Interviewer: The target is a TfoX/Sxy family DNA transformation protein from Kaistia, possibly just one domain of it: MSDRPIRLVPGIGPTTAGWLEAVDIRFESDLRRIGAVEAYWRLKHRDPDRVSLNALWCLYAVIEDIPMRAVDAESKSRLRAQLDSGNP

The starting nanobody, numbered sequentially along its chain: QVQLVESGGGVVQAGGSLRLSCAASGSGVSVIFMAWYRQAPGNVRRLVAAILLSSNLTNYEDSVRGRFTISRDNAENTVSLQMNSLKPEDTAIYYCNVSYMREDEDDDYTSWGQGTQVTVSS

Designer: Every structure and binding effect discussed here is computed, and none has been measured.

Interviewer: What does L52I do in the binder's CDR2?

Designer: Predicted binding is weaker, so the starting design remains the template. The side chain's branch moves closer to the backbone, but neither version is placed reliably on the target, so contacts offer no explanation.

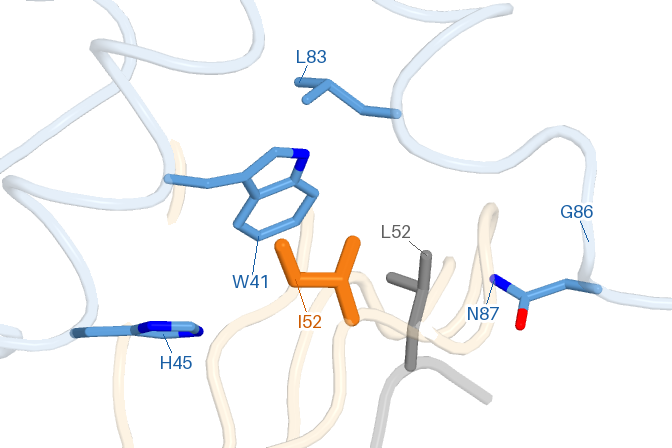
L52I near target Trp41, His45 and Leu83, with the old side chain gray, the new one orange and target residues blue. In every panel, a dashed line is a polar contact in that particular model; some don't hold up in repeat predictions, and the text doesn't count them.

Interviewer: And S99Y with D108E, both in CDR3?

Designer: The pair gives weaker predicted binding. It adds a ring and lengthens an acidic side chain, but the binding position stays uncertain.

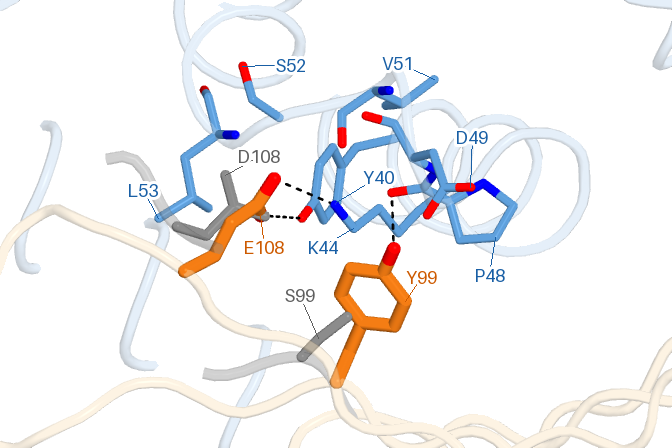
S99Y and D108E with target residues including Tyr40, Lys44 and Leu53.

Interviewer: How about N59Y in CDR2 with D108N?

Designer: Predicted binding weakens. One mutation adds bulk and the other removes a negative charge, with no trustworthy interface to interpret.

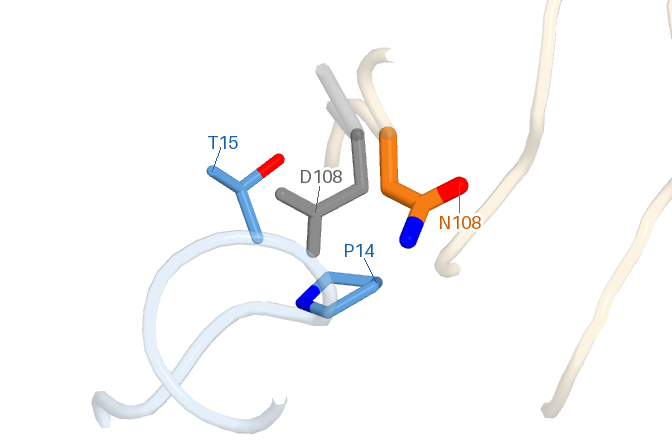
D108N near target Pro14 and Thr15, with the old binder laid onto the new pose.

Interviewer: What comes of I32P in CDR1 and M101R in CDR3?

Designer: Weaker predicted binding again. Proline restricts the backbone and arginine brings a positive charge, but the model still cannot settle on a complex.

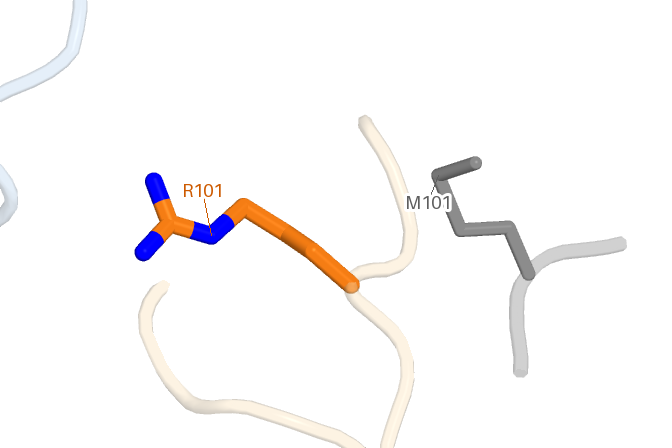
M101R, with the old binder laid onto the new pose and no target residue close enough to draw.

Interviewer: And D106Y with D108Y?

Designer: Binding is predicted to be weaker. Two CDR3 acids become aromatic, and where the nanobody sits remains unclear.

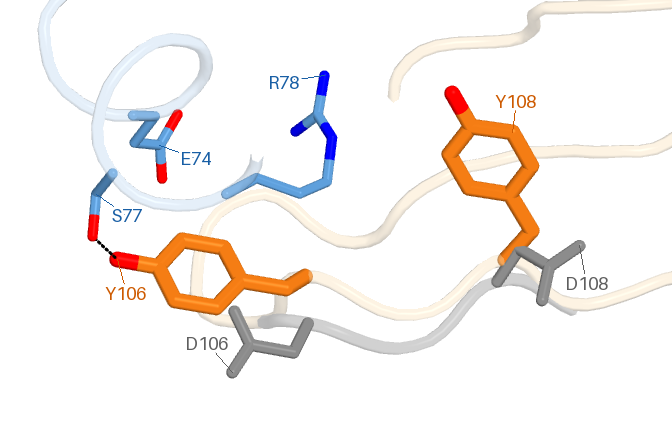
D106Y and D108Y near target Glu74, Ser77 and Arg78, with the old binder laid onto the new pose.

Interviewer: What about S99Y with D108F?

Designer: This is also weaker in the prediction. The added CDR3 rings yield no dependable contacts, and the template is still the starting design.

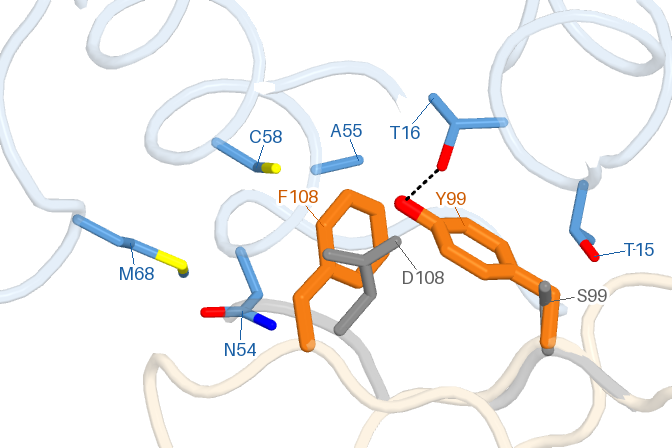
S99Y and D108F near target Thr15, Asn54 and Cys58, with the old binder laid onto the new pose.

Interviewer: What happens with F33I in CDR1 and M101F in CDR3?

Designer: Predicted binding is much stronger, and this becomes the template. A well-defined complex appears. Binder Ile33 rests against Trp41 and Lys44 on a target helix, while binder Phe101 meets target Leu53, Arg80 and Leu83. Isoleucine may fit where a ring was too bulky, and phenylalanine may cover the leucines better than flexible methionine, but the round cannot divide the credit.

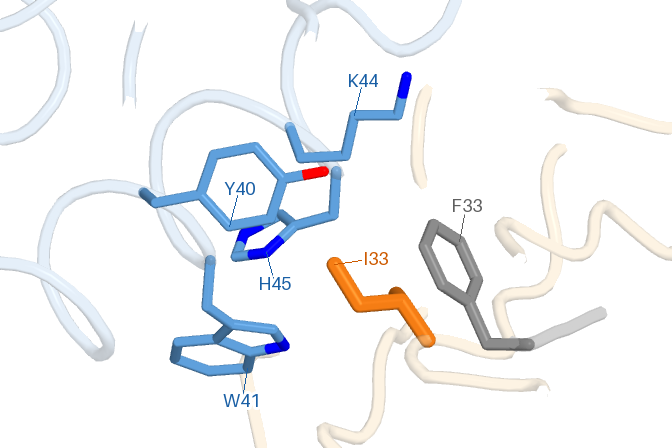
F33I with target Tyr40, Trp41, Lys44 and His45.

Interviewer: How do L52V and N59L fare in CDR2?

Designer: Predicted binding is much weaker. In the template, binder Leu52 touches target Trp41, and binder Asn59 lies against Trp41 and His45, hydrogen bonding to the histidine. Valine is shorter and a leucine side chain cannot make that bond, so either could be why the complex becomes uncertain.

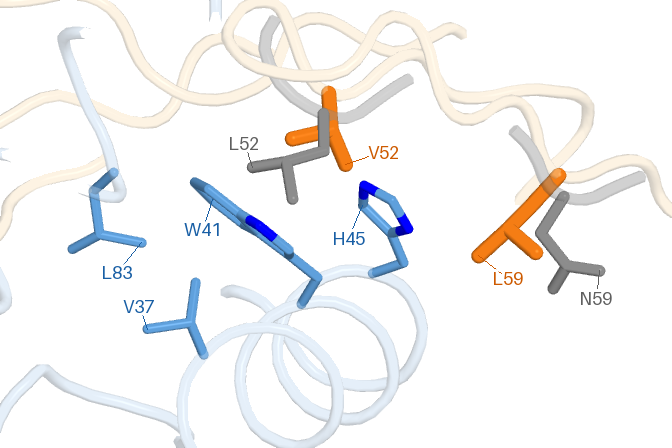
L52V and N59L with target Val37, Trp41, His45 and Leu83.

Interviewer: And I32L in CDR1 with I51E in CDR2?

Designer: They make predicted binding much weaker, with no reliable placement. Binder Ile32 contacts target Leu83, whereas binder Ile51 only grazes target Trp41. Position 51 usually faces a nanobody's core, so a charge there might disturb the loop, though the reshaped side chain at 32 could also matter.

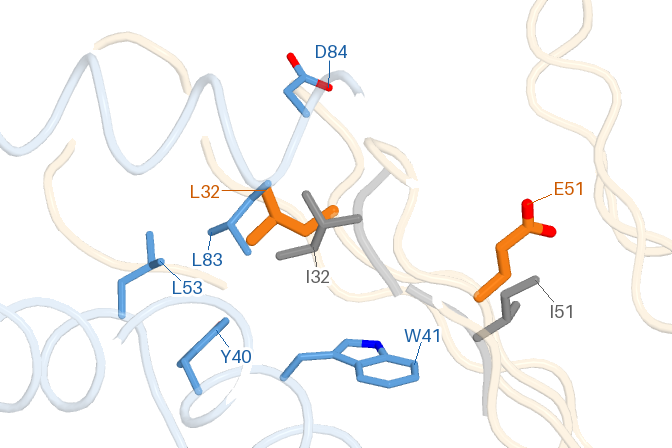
I32L and I51E with target residues including Trp41 and Leu83.

Interviewer: What does T110N do in CDR3?

Designer: Predicted binding is about the same, so the template stands. Like the threonine, binder Asn110 touches Pro48 in a target loop, and it adds hydrogen bonds to that proline's backbone and to target Asp49. Meanwhile binder Phe101 loses target Leu83, which may offset the gain.

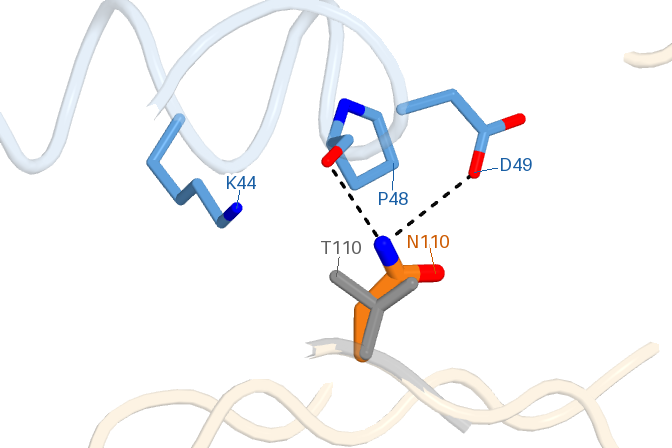
T110N with target Lys44, Pro48 and Asp49.

Interviewer: And S30R in CDR1?

Designer: Predicted binding is stronger, and Arg30 joins the template. The serine's hydrogen bond to target Asp84 becomes a salt bridge, and the longer side chain also hydrogen bonds to the backbone of target Asn87. Pairing opposite charges plausibly explains the gain, even though binder Phe101 loses contact with target Leu83.

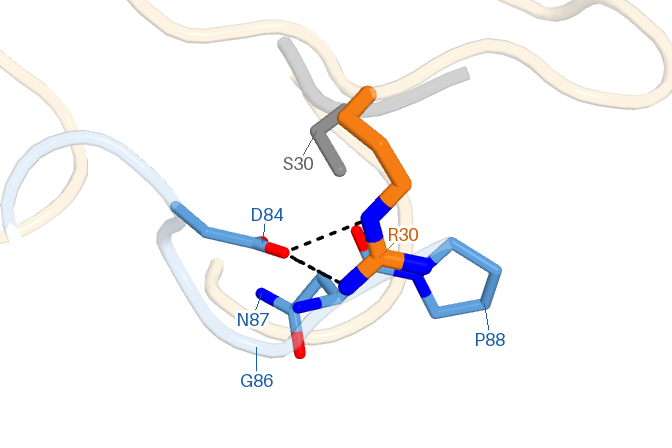
S30R with target Asp84, Gly86, Asn87 and Pro88.

Interviewer: What follows from A50G and L52T in CDR2?

Designer: Much weaker predicted binding, and an unsettled complex. In the template, binder Ala50 touches target His45 and binder Leu52 touches target Trp41. Both mutations remove nonpolar surface. Isoleucine, valine and threonine at 52 all branch next to the backbone and all appear in weaker designs, hinting that leucine's shape matters, although only isoleucine is tested alone, on the starting design.

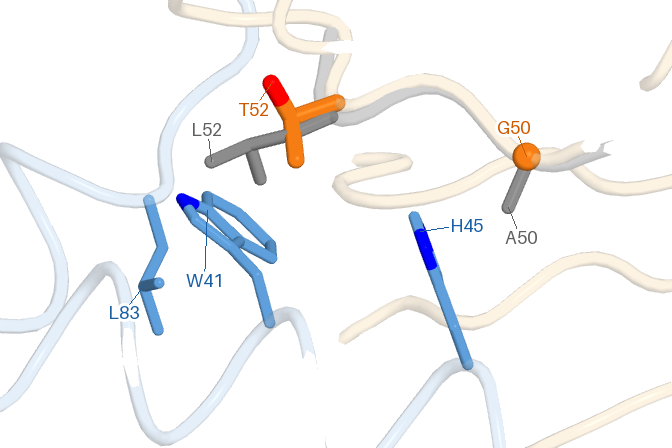
A50G and L52T with target Trp41, His45 and Leu83.

Interviewer: How about S99V together with T110N?

Designer: The prediction is stronger binding, and both CDR3 mutations enter the template. Binder Val99 contacts target Lys44 as the serine does, perhaps better suiting the lysine's hydrocarbon stem. Binder Asn110 stays against target Pro48 and hydrogen bonds to its backbone, giving up this template's threonine bond to target Asp49.

Elsewhere, binder Phe101 gains target Leu53 and Leu83, and binder Ser54 shifts its packing from target Leu83 to Asp84. Binder Glu105 loses a backbone hydrogen bond to target Arg80, and binder Asp106 loses a salt bridge to target Lys76. The neutral result for T110N alone points toward valine, but it comes from an earlier template.

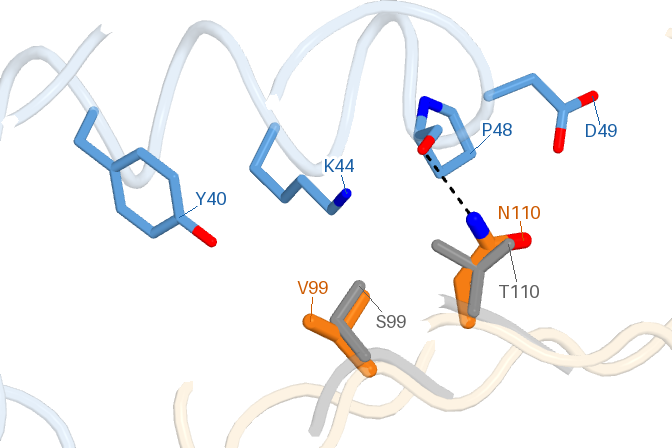
S99V and T110N with target Tyr40, Lys44, Pro48 and Asp49.

Interviewer: What do N97W and F101N do in CDR3?

Designer: Predicted binding becomes much weaker. Binder Trp97 keeps the asparagine's contact with target Pro48 and adds Lys44 and His45, but binder Tyr37 and Asn110 lose that proline, suggesting crowding. Binder Asn101 retains only target Leu53, giving up Arg80 and Leu83, and binder Arg30 comes close to the like-charged target Arg80. Any of these could contribute.

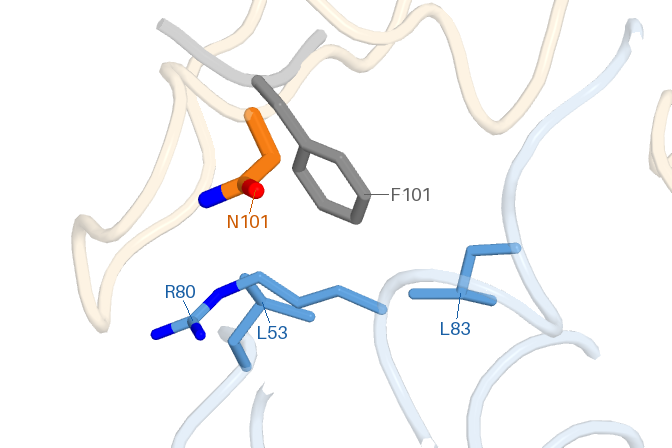
F101N with target Leu53, Arg80 and Leu83.

Interviewer: And N56G in CDR2 with D104G in CDR3?

Designer: Predicted binding is essentially unchanged, and they are not kept. Neither position touches the target consistently, before or after, which probably explains the tolerance. Binder Ser54 loses its contact with target Asp84 at little apparent cost.

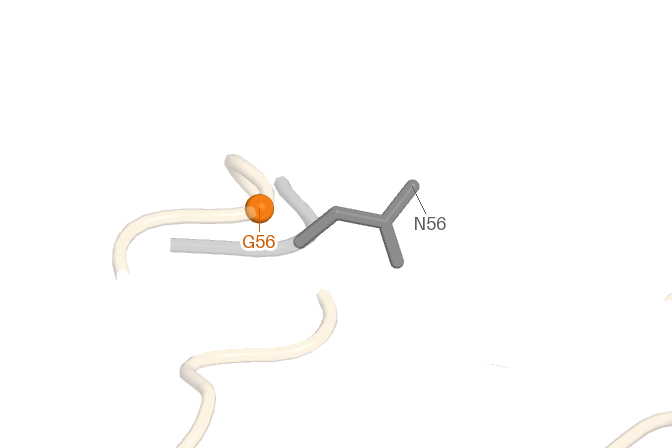
N56G, with no target residue close enough to draw.

Interviewer: What about A50K and S54P in CDR2?

Designer: Predicted binding is much weaker, with no dependable complex. Binder Ala50 sits against target Trp41 and His45, where lysine may not fit. Binder Ser54 hydrogen bonds to the backbone of target Leu83 and touches Asp84 and Ser85. Proline has no hydrogen bond donor and could also reshape the loop.

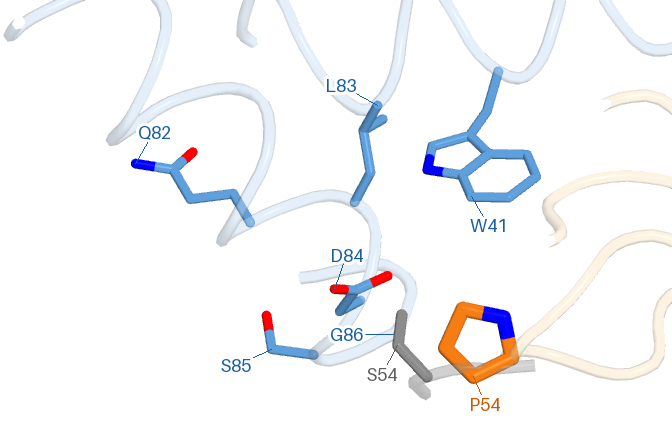
S54P with target residues including Leu83, Asp84 and Ser85.

Interviewer: What does D108W do in CDR3?

Designer: On its own it makes predicted binding much weaker. Binder Asp108 forms a salt bridge with target Lys44, hydrogen bonds to target Tyr40 and the Leu53 backbone, and nestles against target Ser52 and Leu53. Bulky, uncharged tryptophan cannot reproduce that network, which likely explains why the placement becomes unreliable. The earlier replacements here also appear in weaker designs, but they are paired and lack a defined interface.

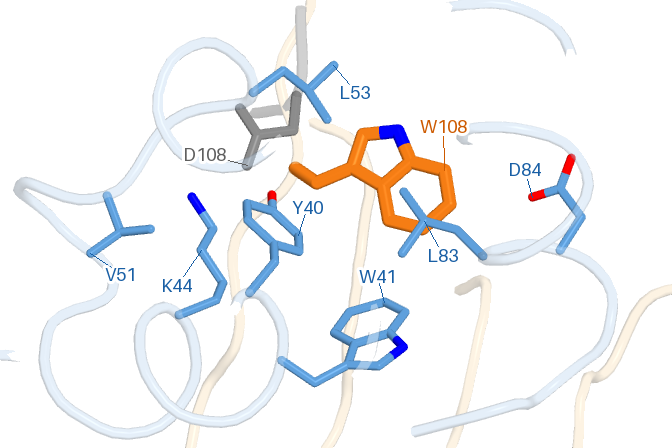
D108W with target residues including Tyr40, Lys44 and Leu53.

Interviewer: And S55T in CDR2 with F101Y in CDR3?

Designer: Binding is predicted to be much weaker. Binder position 55 has no lasting target contact either way. Binder Tyr101 keeps target Arg80 and gains a hydrogen bond to Asp84, but leaves Leu53 and Leu83. Binder Asp106 gains bonds to target Trp57 and Lys76, while binder Trp112 loses packing against target Asp49. As with asparagine, a polar group at 101 seems a poor trade for covering the leucines, though neither mutation is tested alone.

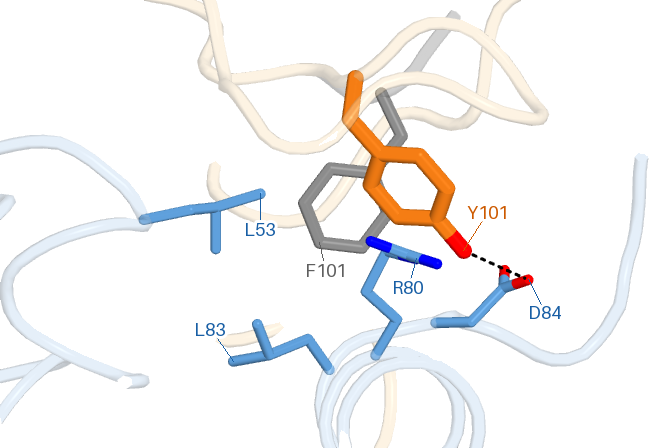
F101Y with target Leu53, Arg80, Leu83 and Asp84.

Interviewer: How do R30Y in CDR1 and A50K in CDR2 turn out?

Designer: They give much weaker predicted binding and an uncertain complex. Tyrosine cannot make binder Arg30's salt bridge to target Asp84, and lysine again replaces the small alanine facing target Trp41 and His45. Both designs with A50K fare badly, making it suspect without isolating it.

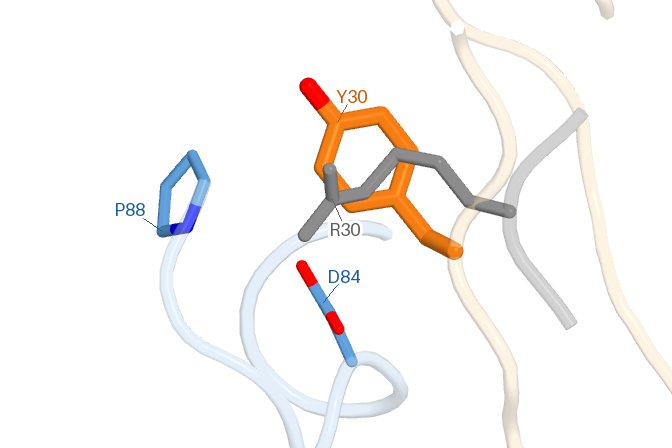
R30Y with target Asp84 and Pro88.

Interviewer: Which design comes out best overall?

Designer: The template carrying S30R, F33I, S99V, M101F and T110N. Its predicted binding is much stronger than the start's, and its interface is modelled with confidence: QVQLVESGGGVVQAGGSLRLSCAASGSGVRVIIMAWYRQAPGNVRRLVAAILLSSNLTNYEDSVRGRFTISRDNAENTVSLQMNSLKPEDTAIYYCNVVYFREDEDDDYNSWGQGTQVTVSS

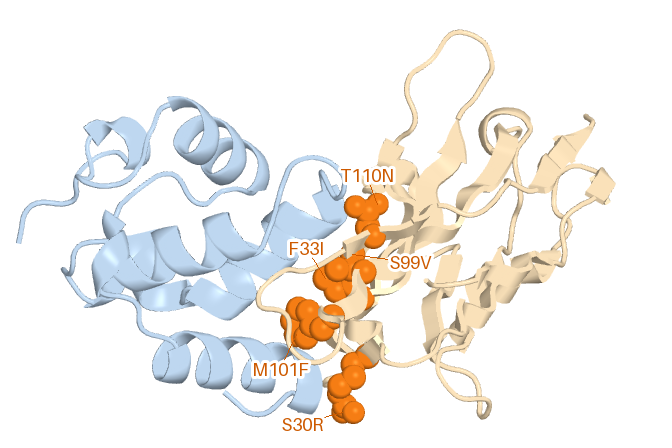
The whole final complex, with the target pale blue, the binder pale orange and side chains that differ from the start as orange spheres.

Interviewer: So what does this target want from a binder?

Designer: The predictions favor compact nonpolar side chains along the target helix bearing Trp41, Lys44 and His45. Binder Ile33, Ala50, Leu52, Leu57 and Val99 supply them, with Asn59 hydrogen bonding to His45. Target Leu53 and Leu83 appear to want nonpolar cover, provided by binder Phe101, with Ile32 also meeting Leu83.

They also favor matched charges: binder Asp108 with target Lys44, and binder Arg30 with target Asp84, the two choices best supported by single mutations. In the final model, binder Asp106 also pairs with target Arg80, and binder Ser54 bonds to the target's Leu83 backbone. Binder Tyr37, Asn97, Asn110 and Trp112 gather around the target's Pro48 loop.

The predictions argue against replacing binder Asp108 with a large ring. Less certainly, since the evidence is mostly from paired mutations, they discourage polar groups at binder position 101, lysine or glycine at 50, a charge at 51, shorter or differently branched residues at 52, proline at 54 and bulk at 97. Extra hydrogen bonds do not reliably improve predicted binding when they come at the expense of nonpolar contact.